Q: The target is a tetratricopeptide repeat protein from Gammaproteobacteria, possibly a single domain of it: ATAQTPGLLARALDPQAQPLNEEEMARLALGLRTRLQNDAGNVEGWLMLGRTRMVLGNAGTATGAYANAYRLDPKNRDAALGYA

The starting antibody Fv, with heavy (HC) and light (LC) chains each numbered sequentially, is: VH: QVQLVQSGAEVKKPGASVKVSCKASGYTFPNATIHWVRQAPGQGLEWMGTIYLFFLITNYAQKFQGRVSMTRDTSTSTVYMELSSLRYEDTAVYYCARQTPAKVSGDNGDIYFYFEYWGQGTLVTVSS VL: QSVLTQPASVSGSPGQSITISCTGTSSDVGGKGLVSWYQQHPGKAPKLMIYENSKRPSGVSSRFSGSKSGNTASLTISGLQAEDEADYYCFSGSLFSPPVFGGGTKLTVL

Predicted starting complex, target first:
């Protein structure tokens, strides 16, 4: 599962690629969360996870990811807006 | 086919702000990731920051934290970079560039990228 | 302003081969890091010449080649021509590390 995350992330960021479906978005979210276990200080990673969970409709868990980003960087506007 | 077209040259006084636009054409999707890179006269390329349209986030170089803002208008396929509290050393050509993700993974599953498409550049001159 | 080290200038005669070096660290150029190279003529935006260490985009002459060994990437231009006279920049950037350009190399064709 974690070996698939770089491919999904690259696809999500490629404007010429097929959009991720719901299952693929869920796998991306899981892969991002797993990566953050070993890189918990990565503000950008928490923001990416927060957005991915919002797209999946998982607002509660998205708020948790944004809160981690905000805690790490309280001046980050994207973290503050996402947490709110 | 893909083009990034930037707004025209600007002359500003120290302490002012400038807002440079970068409009995608040739069917670039609004989920693109756009970087801003500047080049002072006679100097090299300096990365300023990134706006991720898919993730709706920005990431700024520490040198510019607090002075730079990157935004988007999806209805016009345009991104903006605003730099405030301008100084003489901010005189530069400002480029937007579209990120292209590499097809192979980096170390620890990192995603490397390169810049296939560049805007034409916008000269911003800060003078009294 | 840059963290990747390039020579400030290199020169060659028409028809010769030249190589431009780009030295970084294990976190950008080394390991599985990916380097791209950009050519910039005066007054123009940079143009991608090499990506993913050694690949050429469509429309870029096979006279341009890229390689790397250890923490040093190299751009080689064979059959040097007058229009190759330009500034050249290496770059490495990833989603999880800050992007970095080389300081640039001015190529003069004598």

A: All structures and binding effects here come from computational prediction, not laboratory measurement.

Q: Is it true that the HC Phe55Ile candidate binds more poorly than its parent, the starting design?

A: Yes, it is predicted to bind far more poorly. Phe55, in CDR-H2, lies against target Leu9, Leu13, Met48 and Arg51, while the mutant finds no reliable pose. Isoleucine is also hydrophobic, so the ring's size and flat shape probably matter.

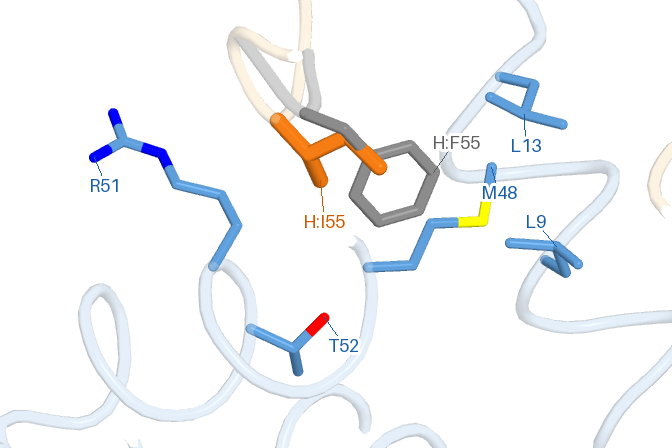
HC Phe55Ile with target Leu9, Leu13, Met48, Arg51 and Thr52 in blue, the old side chain in gray and the new in orange. In every panel, a dashed line is a polar contact in that particular model; the discussion ignores those that don't recur across predictions.

Q: Should HC Phe54Pro/Ser105Met be considered a downgrade?

A: Yes, a large predicted downgrade, with no dependable pose. Phe54 rests on target Ala12 and Met25, and its backbone hydrogen-bonds to Arg51, whereas Ser105 only grazes target Pro6. Proline removes the ring and constrains the loop, making it the likelier culprit, though neither mutation is tested alone.

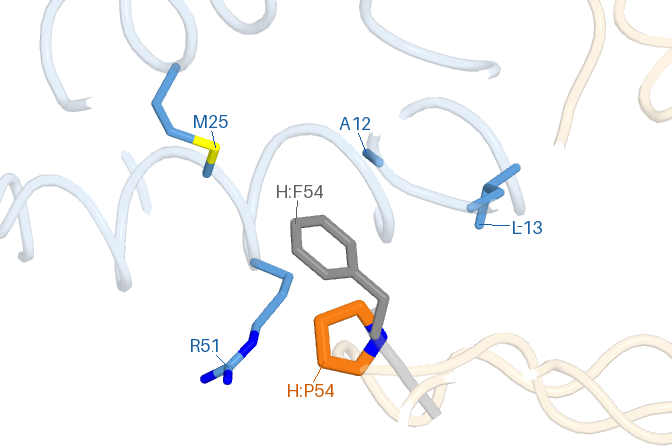
HC Phe54Pro, overlaid on the parent's pose, with target Ala12, Leu13, Met25 and Arg51.

Q: Is HC Ile57Thr predicted to be the better binder?

A: No, it is predicted to be comparable, so the parent stays. Ile57 touches target Leu47 and Asp78. Threonine gives up Leu47 but hydrogen-bonds to Asp78, apparently an even trade.

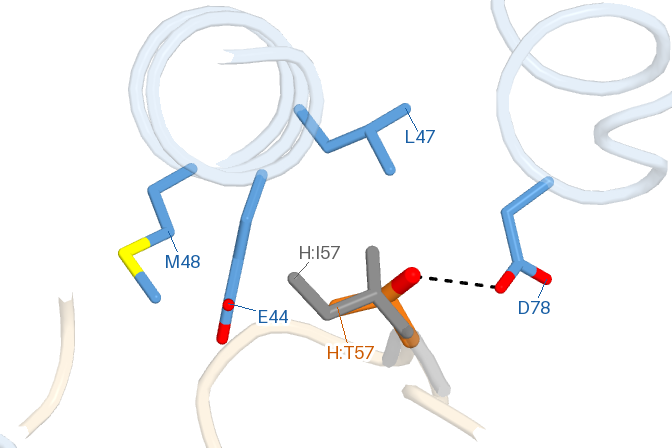
HC Ile57Thr with target Glu44, Leu47, Met48 and Asp78.

Q: Does HC Leu56Arg/Gln99Leu tighten or loosen the modelled complex?

A: It tightens the modelled complex and becomes the parent. Arg56 lies against target Arg51 as leucine did, now bringing like charges together, and residue 99 in CDR-H3 still only brushes target Leu13. Neither contact explains the gain. Elsewhere, HC Tyr52 reaches target Leu13 and HC Ser105 settles on target Pro6, while HC Ala32 leaves target Pro15, so a small repositioning may contribute.

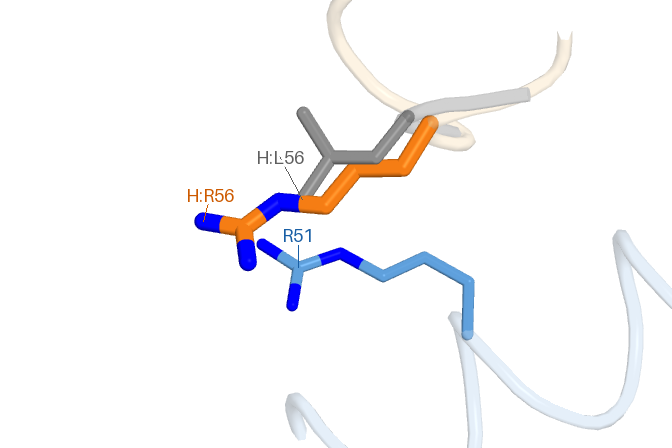
HC Leu56Arg with target Arg51.

Q: Does HC Gly26Pro/Pro101Ile bind more poorly than this new parent?

A: No, predicted binding is comparable, and the parent stays. Residue 26 makes no lasting target contact either way. Pro101, in CDR-H3, sits on target Ala10, Leu13 and Asp14, and isoleucine keeps the hydrophobic pair. HC Tyr52 shifts from target Leu13 to Glu44 and Met48, hydrogen-bonding to the glutamate, which may offset losses such as HC Phe54's backbone bond to target Arg51.

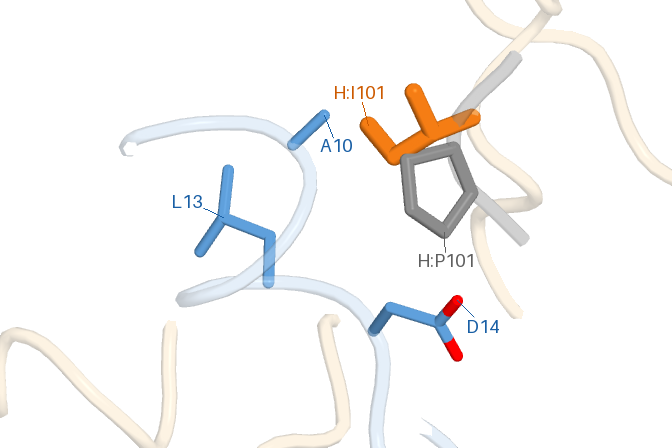
HC Pro101Ile with target Ala10, Leu13 and Asp14.

Q: Would HC Pro101Tyr count as a downgrade?

A: Yes, a large one in the prediction. Of proline's target partners, tyrosine keeps only Leu13. HC Tyr52 also loses target Leu13, and LC Leu95 loses target Met48. The bulky ring probably fits poorly where compact aliphatic side chains can sit.

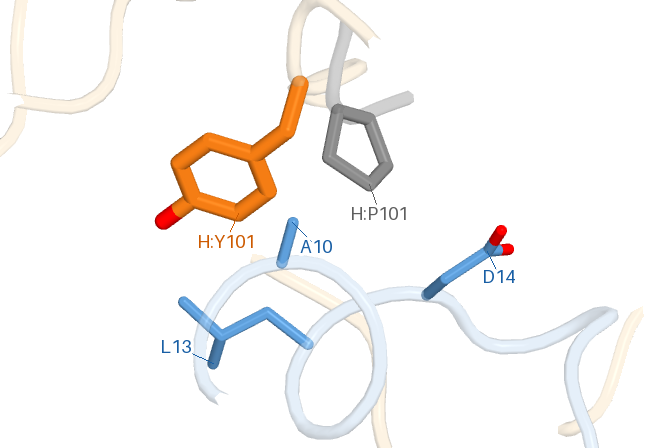
HC Pro101Tyr with target Ala10, Leu13 and Asp14.

Q: Is LC Leu95Asp predicted to bind better?

A: No, it is predicted to be far worse, with no convincing pose. Leu95, in CDR-L3, nestles against target Leu9, Leu13 and Met48, the same patch HC Phe55 uses. Burying a carboxylate there would likely cost its hydration with little in return.

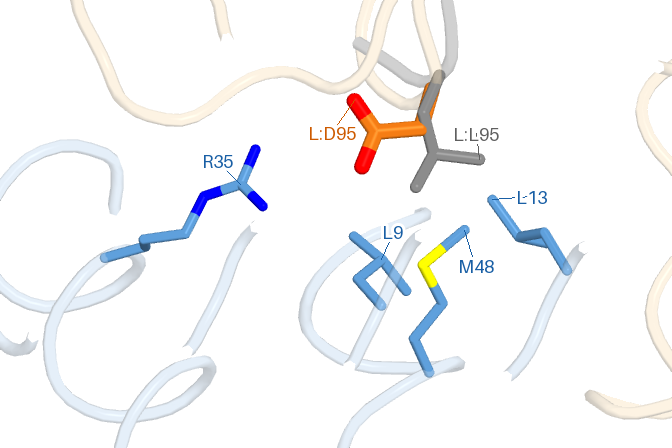
LC Leu95Asp with target Leu9, Leu13, Arg35 and Met48.

Q: In the model, does HC Ile57His tighten or loosen the complex?

A: It tightens the modelled complex and is carried forward. In this parent, Ile57 touches target Leu47 and Met48. Histidine keeps both, reaches Asp78 and hydrogen-bonds to Glu44, while HC Ala32 regains target Pro15. A polar ring seems well suited to this boundary between hydrophobic and acidic residues.

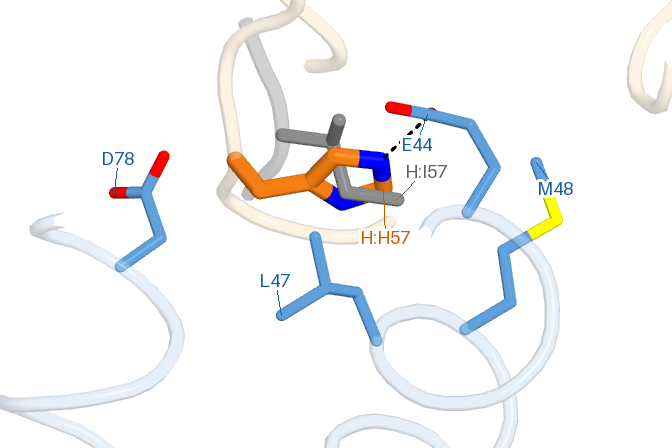
HC Ile57His with target Glu44, Leu47, Met48 and Asp78.

Q: Is HC Phe54Tyr a poorer binder than the His57 parent?

A: Yes, it is predicted to be poorer. Tyrosine keeps target Ala12 but loses Met25, and HC Ala32 slips off target Pro15. The added hydroxyl may be too polar or too bulky for this nonpolar spot.

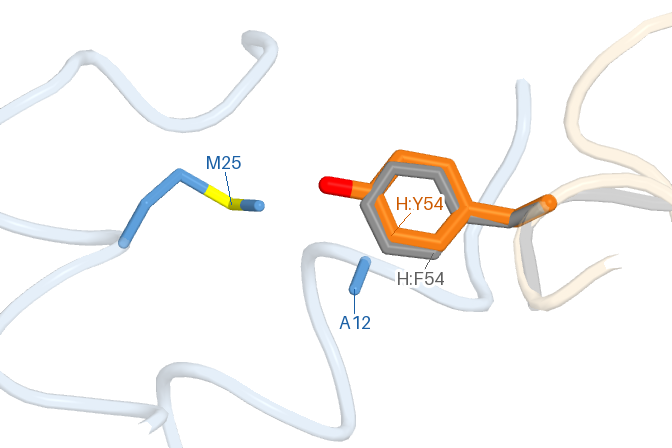
HC Phe54Tyr with target Ala12 and Met25.

Q: Should we regard HC Leu99Tyr with LC Phe96Trp as a downgrade?

A: Yes, a predicted downgrade, although Tyr99 makes fuller contact with target Leu13. In CDR-L3, tryptophan keeps target Arg35, Asn42 and Gly45 and adds Leu32, but loses phenylalanine's contacts with Leu9 and Met48 and its backbone hydrogen bond to Asn42. The larger ring may sit less well, but the two mutations' effects cannot be separated.

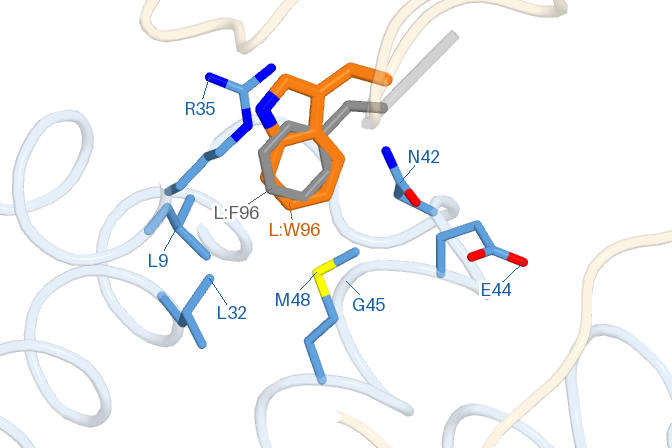
LC Phe96Trp with target Leu9, Leu32, Arg35, Asn42, Glu44, Gly45 and Met48.

Q: Is HC Arg56Leu/His57Thr predicted to be the better binder?

A: No, it is predicted to be worse. Leu56 stays against target Arg51 without the like charge. Thr57 hydrogen-bonds to target Asp78 but gives up Glu44 and Met48, and HC Ala32 loses target Pro15. Any relief from repulsion apparently fails to cover those losses.

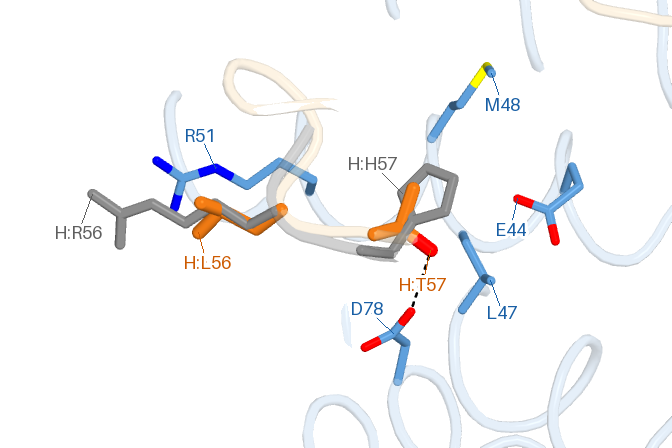
HC Arg56Leu/His57Thr with target Glu44, Leu47, Met48, Arg51 and Asp78.

Q: Does HC Ala102Ser with LC Leu95Ile tighten or loosen the modelled complex?

A: The modelled complex tightens, and this candidate becomes the parent. Residue 102 only skims target Ala10 either way. Ile95 keeps target Leu13 and Met48 but drops Leu9, while HC Phe55 gains target Ala12 and LC Phe96 loses target Met48. The hydrophobic cluster seems to repack, but the contacts do not clearly explain the gain or single out either mutation.

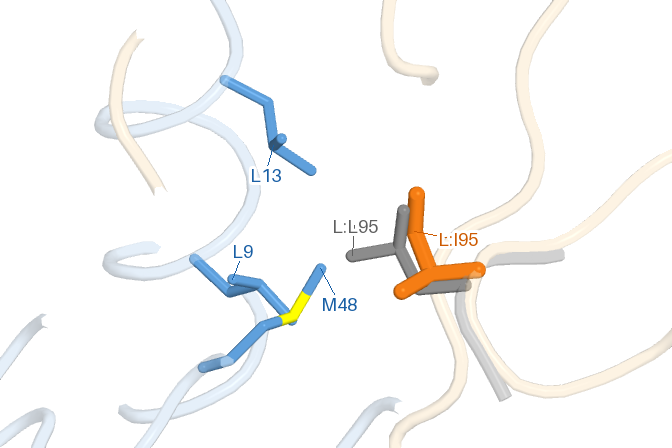
LC Leu95Ile with target Leu9, Leu13 and Met48.

Q: Does HC Asn31Arg/Asn108Leu bind more poorly than that parent?

A: No, predicted binding is comparable, so neither mutation is kept. Arg31, in CDR-H1, retains target Pro15, adds Pro19 and hydrogen-bonds to the backbone of Asp14, Pro15 and Ala17. Leu108 trades a backbone hydrogen bond to target Arg35 for packing against Leu9, Gly31, Leu32 and Arg35. The richer contacts bring no predicted gain, perhaps because ordering flexible side chains has a cost.

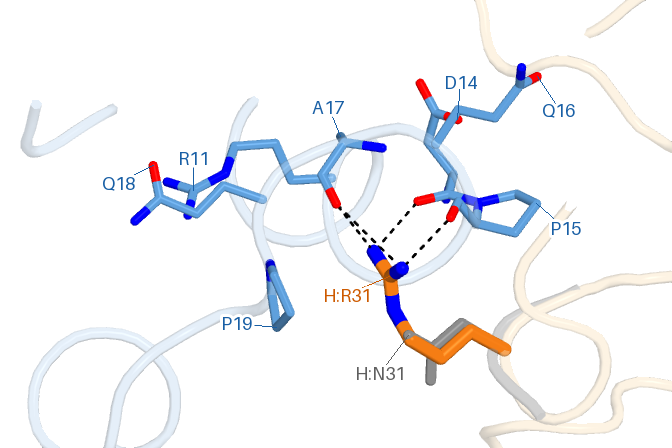
HC Asn31Arg with target Arg11, Asp14, Pro15, Gln16, Ala17, Gln18 and Pro19.

Q: Is HC Thr33Asp/Leu99Gly a downgrade?

A: Yes, the model makes it a downgrade. Both original residues only graze target Leu13, as does Asp33, while Gly99 has no steady contact. Hydrogen bonds vanish between HC Thr28 and the target's Pro15 backbone, and between HC Arg98 and target Gln16. The added charge, the more flexible backbone or both may unsettle the loops.

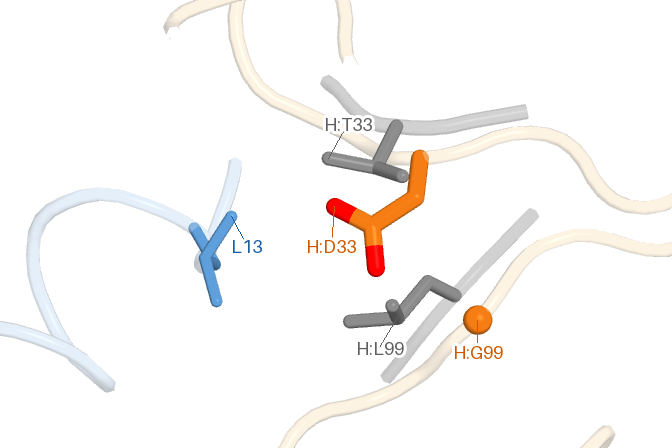
HC Thr33Asp/Leu99Gly with target Leu13.

Q: Is HC His57Thr on its own predicted to bind better?

A: No, it is predicted to bind worse. Threonine keeps target Leu47 and Asp78 but loses Met48 and the hydrogen bond to Glu44, which supports the idea that histidine's reach matters. Since this mutation suffices for a predicted loss, the earlier Arg56Leu/His57Thr result says little about Arg56.

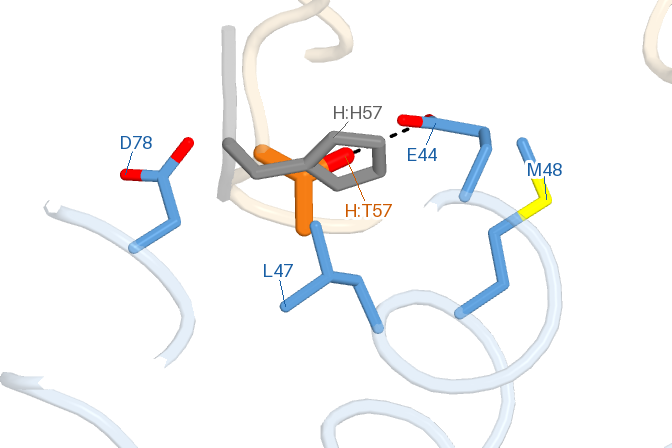
HC His57Thr with target Glu44, Leu47, Met48 and Asp78.

Q: In the model, does HC Phe54Leu/Arg56Tyr tighten or loosen the complex?

A: It loosens the modelled complex. Leu54 keeps target Ala12 but loses Met25 and the backbone bond to Arg51, and HC Phe55 loses target Ala12. Tyr56 lies against target Arg51 without repulsion. Losing Met25 echoes Phe54Tyr and points toward position 54, though Tyr56 may contribute.

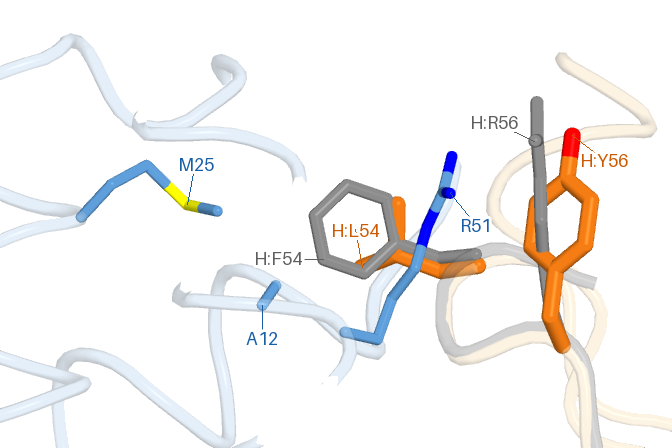
HC Phe54Leu/Arg56Tyr with target Ala12, Met25 and Arg51.

Q: Is it true that HC Lys103Tyr binds more poorly than the parent?

A: No, predicted binding is comparable, and the parent stays. Lys103, in CDR-H3, forms a salt bridge with target Asp14. Tyrosine hydrogen-bonds to it instead and rests on target Ala10 and Arg11, while HC Asn59 gains a hydrogen bond to target Glu44. These gains seem to balance the lost charge pair.

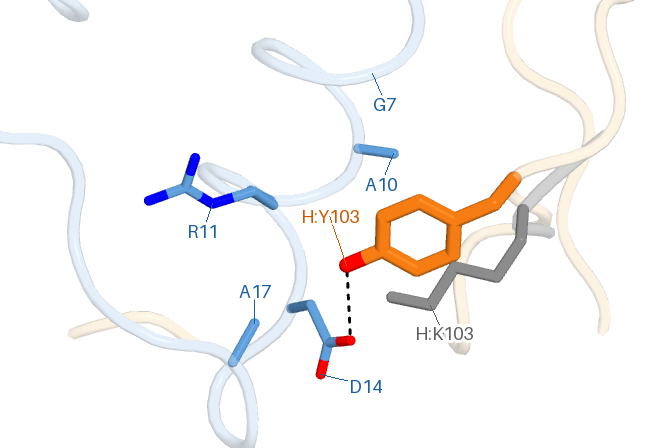
HC Lys103Tyr with target Gly7, Ala10, Arg11, Asp14 and Ala17.

Q: Which design is best overall?

A: It carries HC Leu56Arg/Ile57His/Gln99Leu/Ala102Ser and LC Leu95Ile. It is predicted to bind far better than the start, with a confidently modelled interface, and its sequence is: VH: QVQLVQSGAEVKKPGASVKVSCKASGYTFPNATIHWVRQAPGQGLEWMGTIYLFFRHTNYAQKFQGRVSMTRDTSTSTVYMELSSLRYEDTAVYYCARLTPSKVSGDNGDIYFYFEYWGQGTLVTVSS VL: QSVLTQPASVSGSPGQSITISCTGTSSDVGGKGLVSWYQQHPGKAPKLMIYENSKRPSGVSSRFSGSKSGNTASLTISGLQAEDEADYYCFSGSIFSPPVFGGGTKLTVL

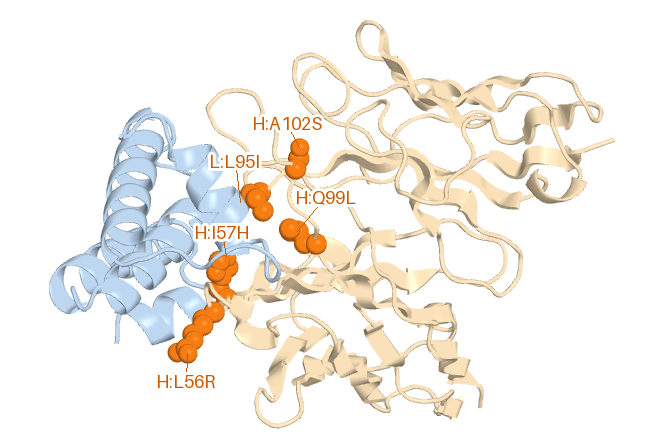
The whole final complex, with the target pale blue, the binder pale orange and side chains that differ from the start as orange spheres.

Q: What does this target want from a binder?

A: The predictions favor nonpolar cover for the target's helical patch of Leu9, Leu13 and Met48, supplied by phenylalanine at HC 55, isoleucine or leucine at LC 95 and phenylalanine at LC 96. Beside these, they favor phenylalanine at HC 54, reaching target Met25, and a compact aliphatic residue at HC 101 over target Ala10 and Leu13.

At the edges, they favor histidine at HC 57, which combines packing with a hydrogen bond to target Glu44, and accept lysine or tyrosine at HC 103 facing target Asp14. The best design also has CDR-H1 and HC Arg98 around target Pro15 and Gln16. HC Arg56, Leu99 and Ser102 and LC Ile95 arrive in pairs, so their individual worth is unknown.

The predictions argue against an acidic residue at LC 95, isoleucine in place of the HC 55 ring, a bulky aromatic at HC 101 and even an added hydroxyl at HC 54. Extra contacts at the rim do not by themselves improve predicted binding.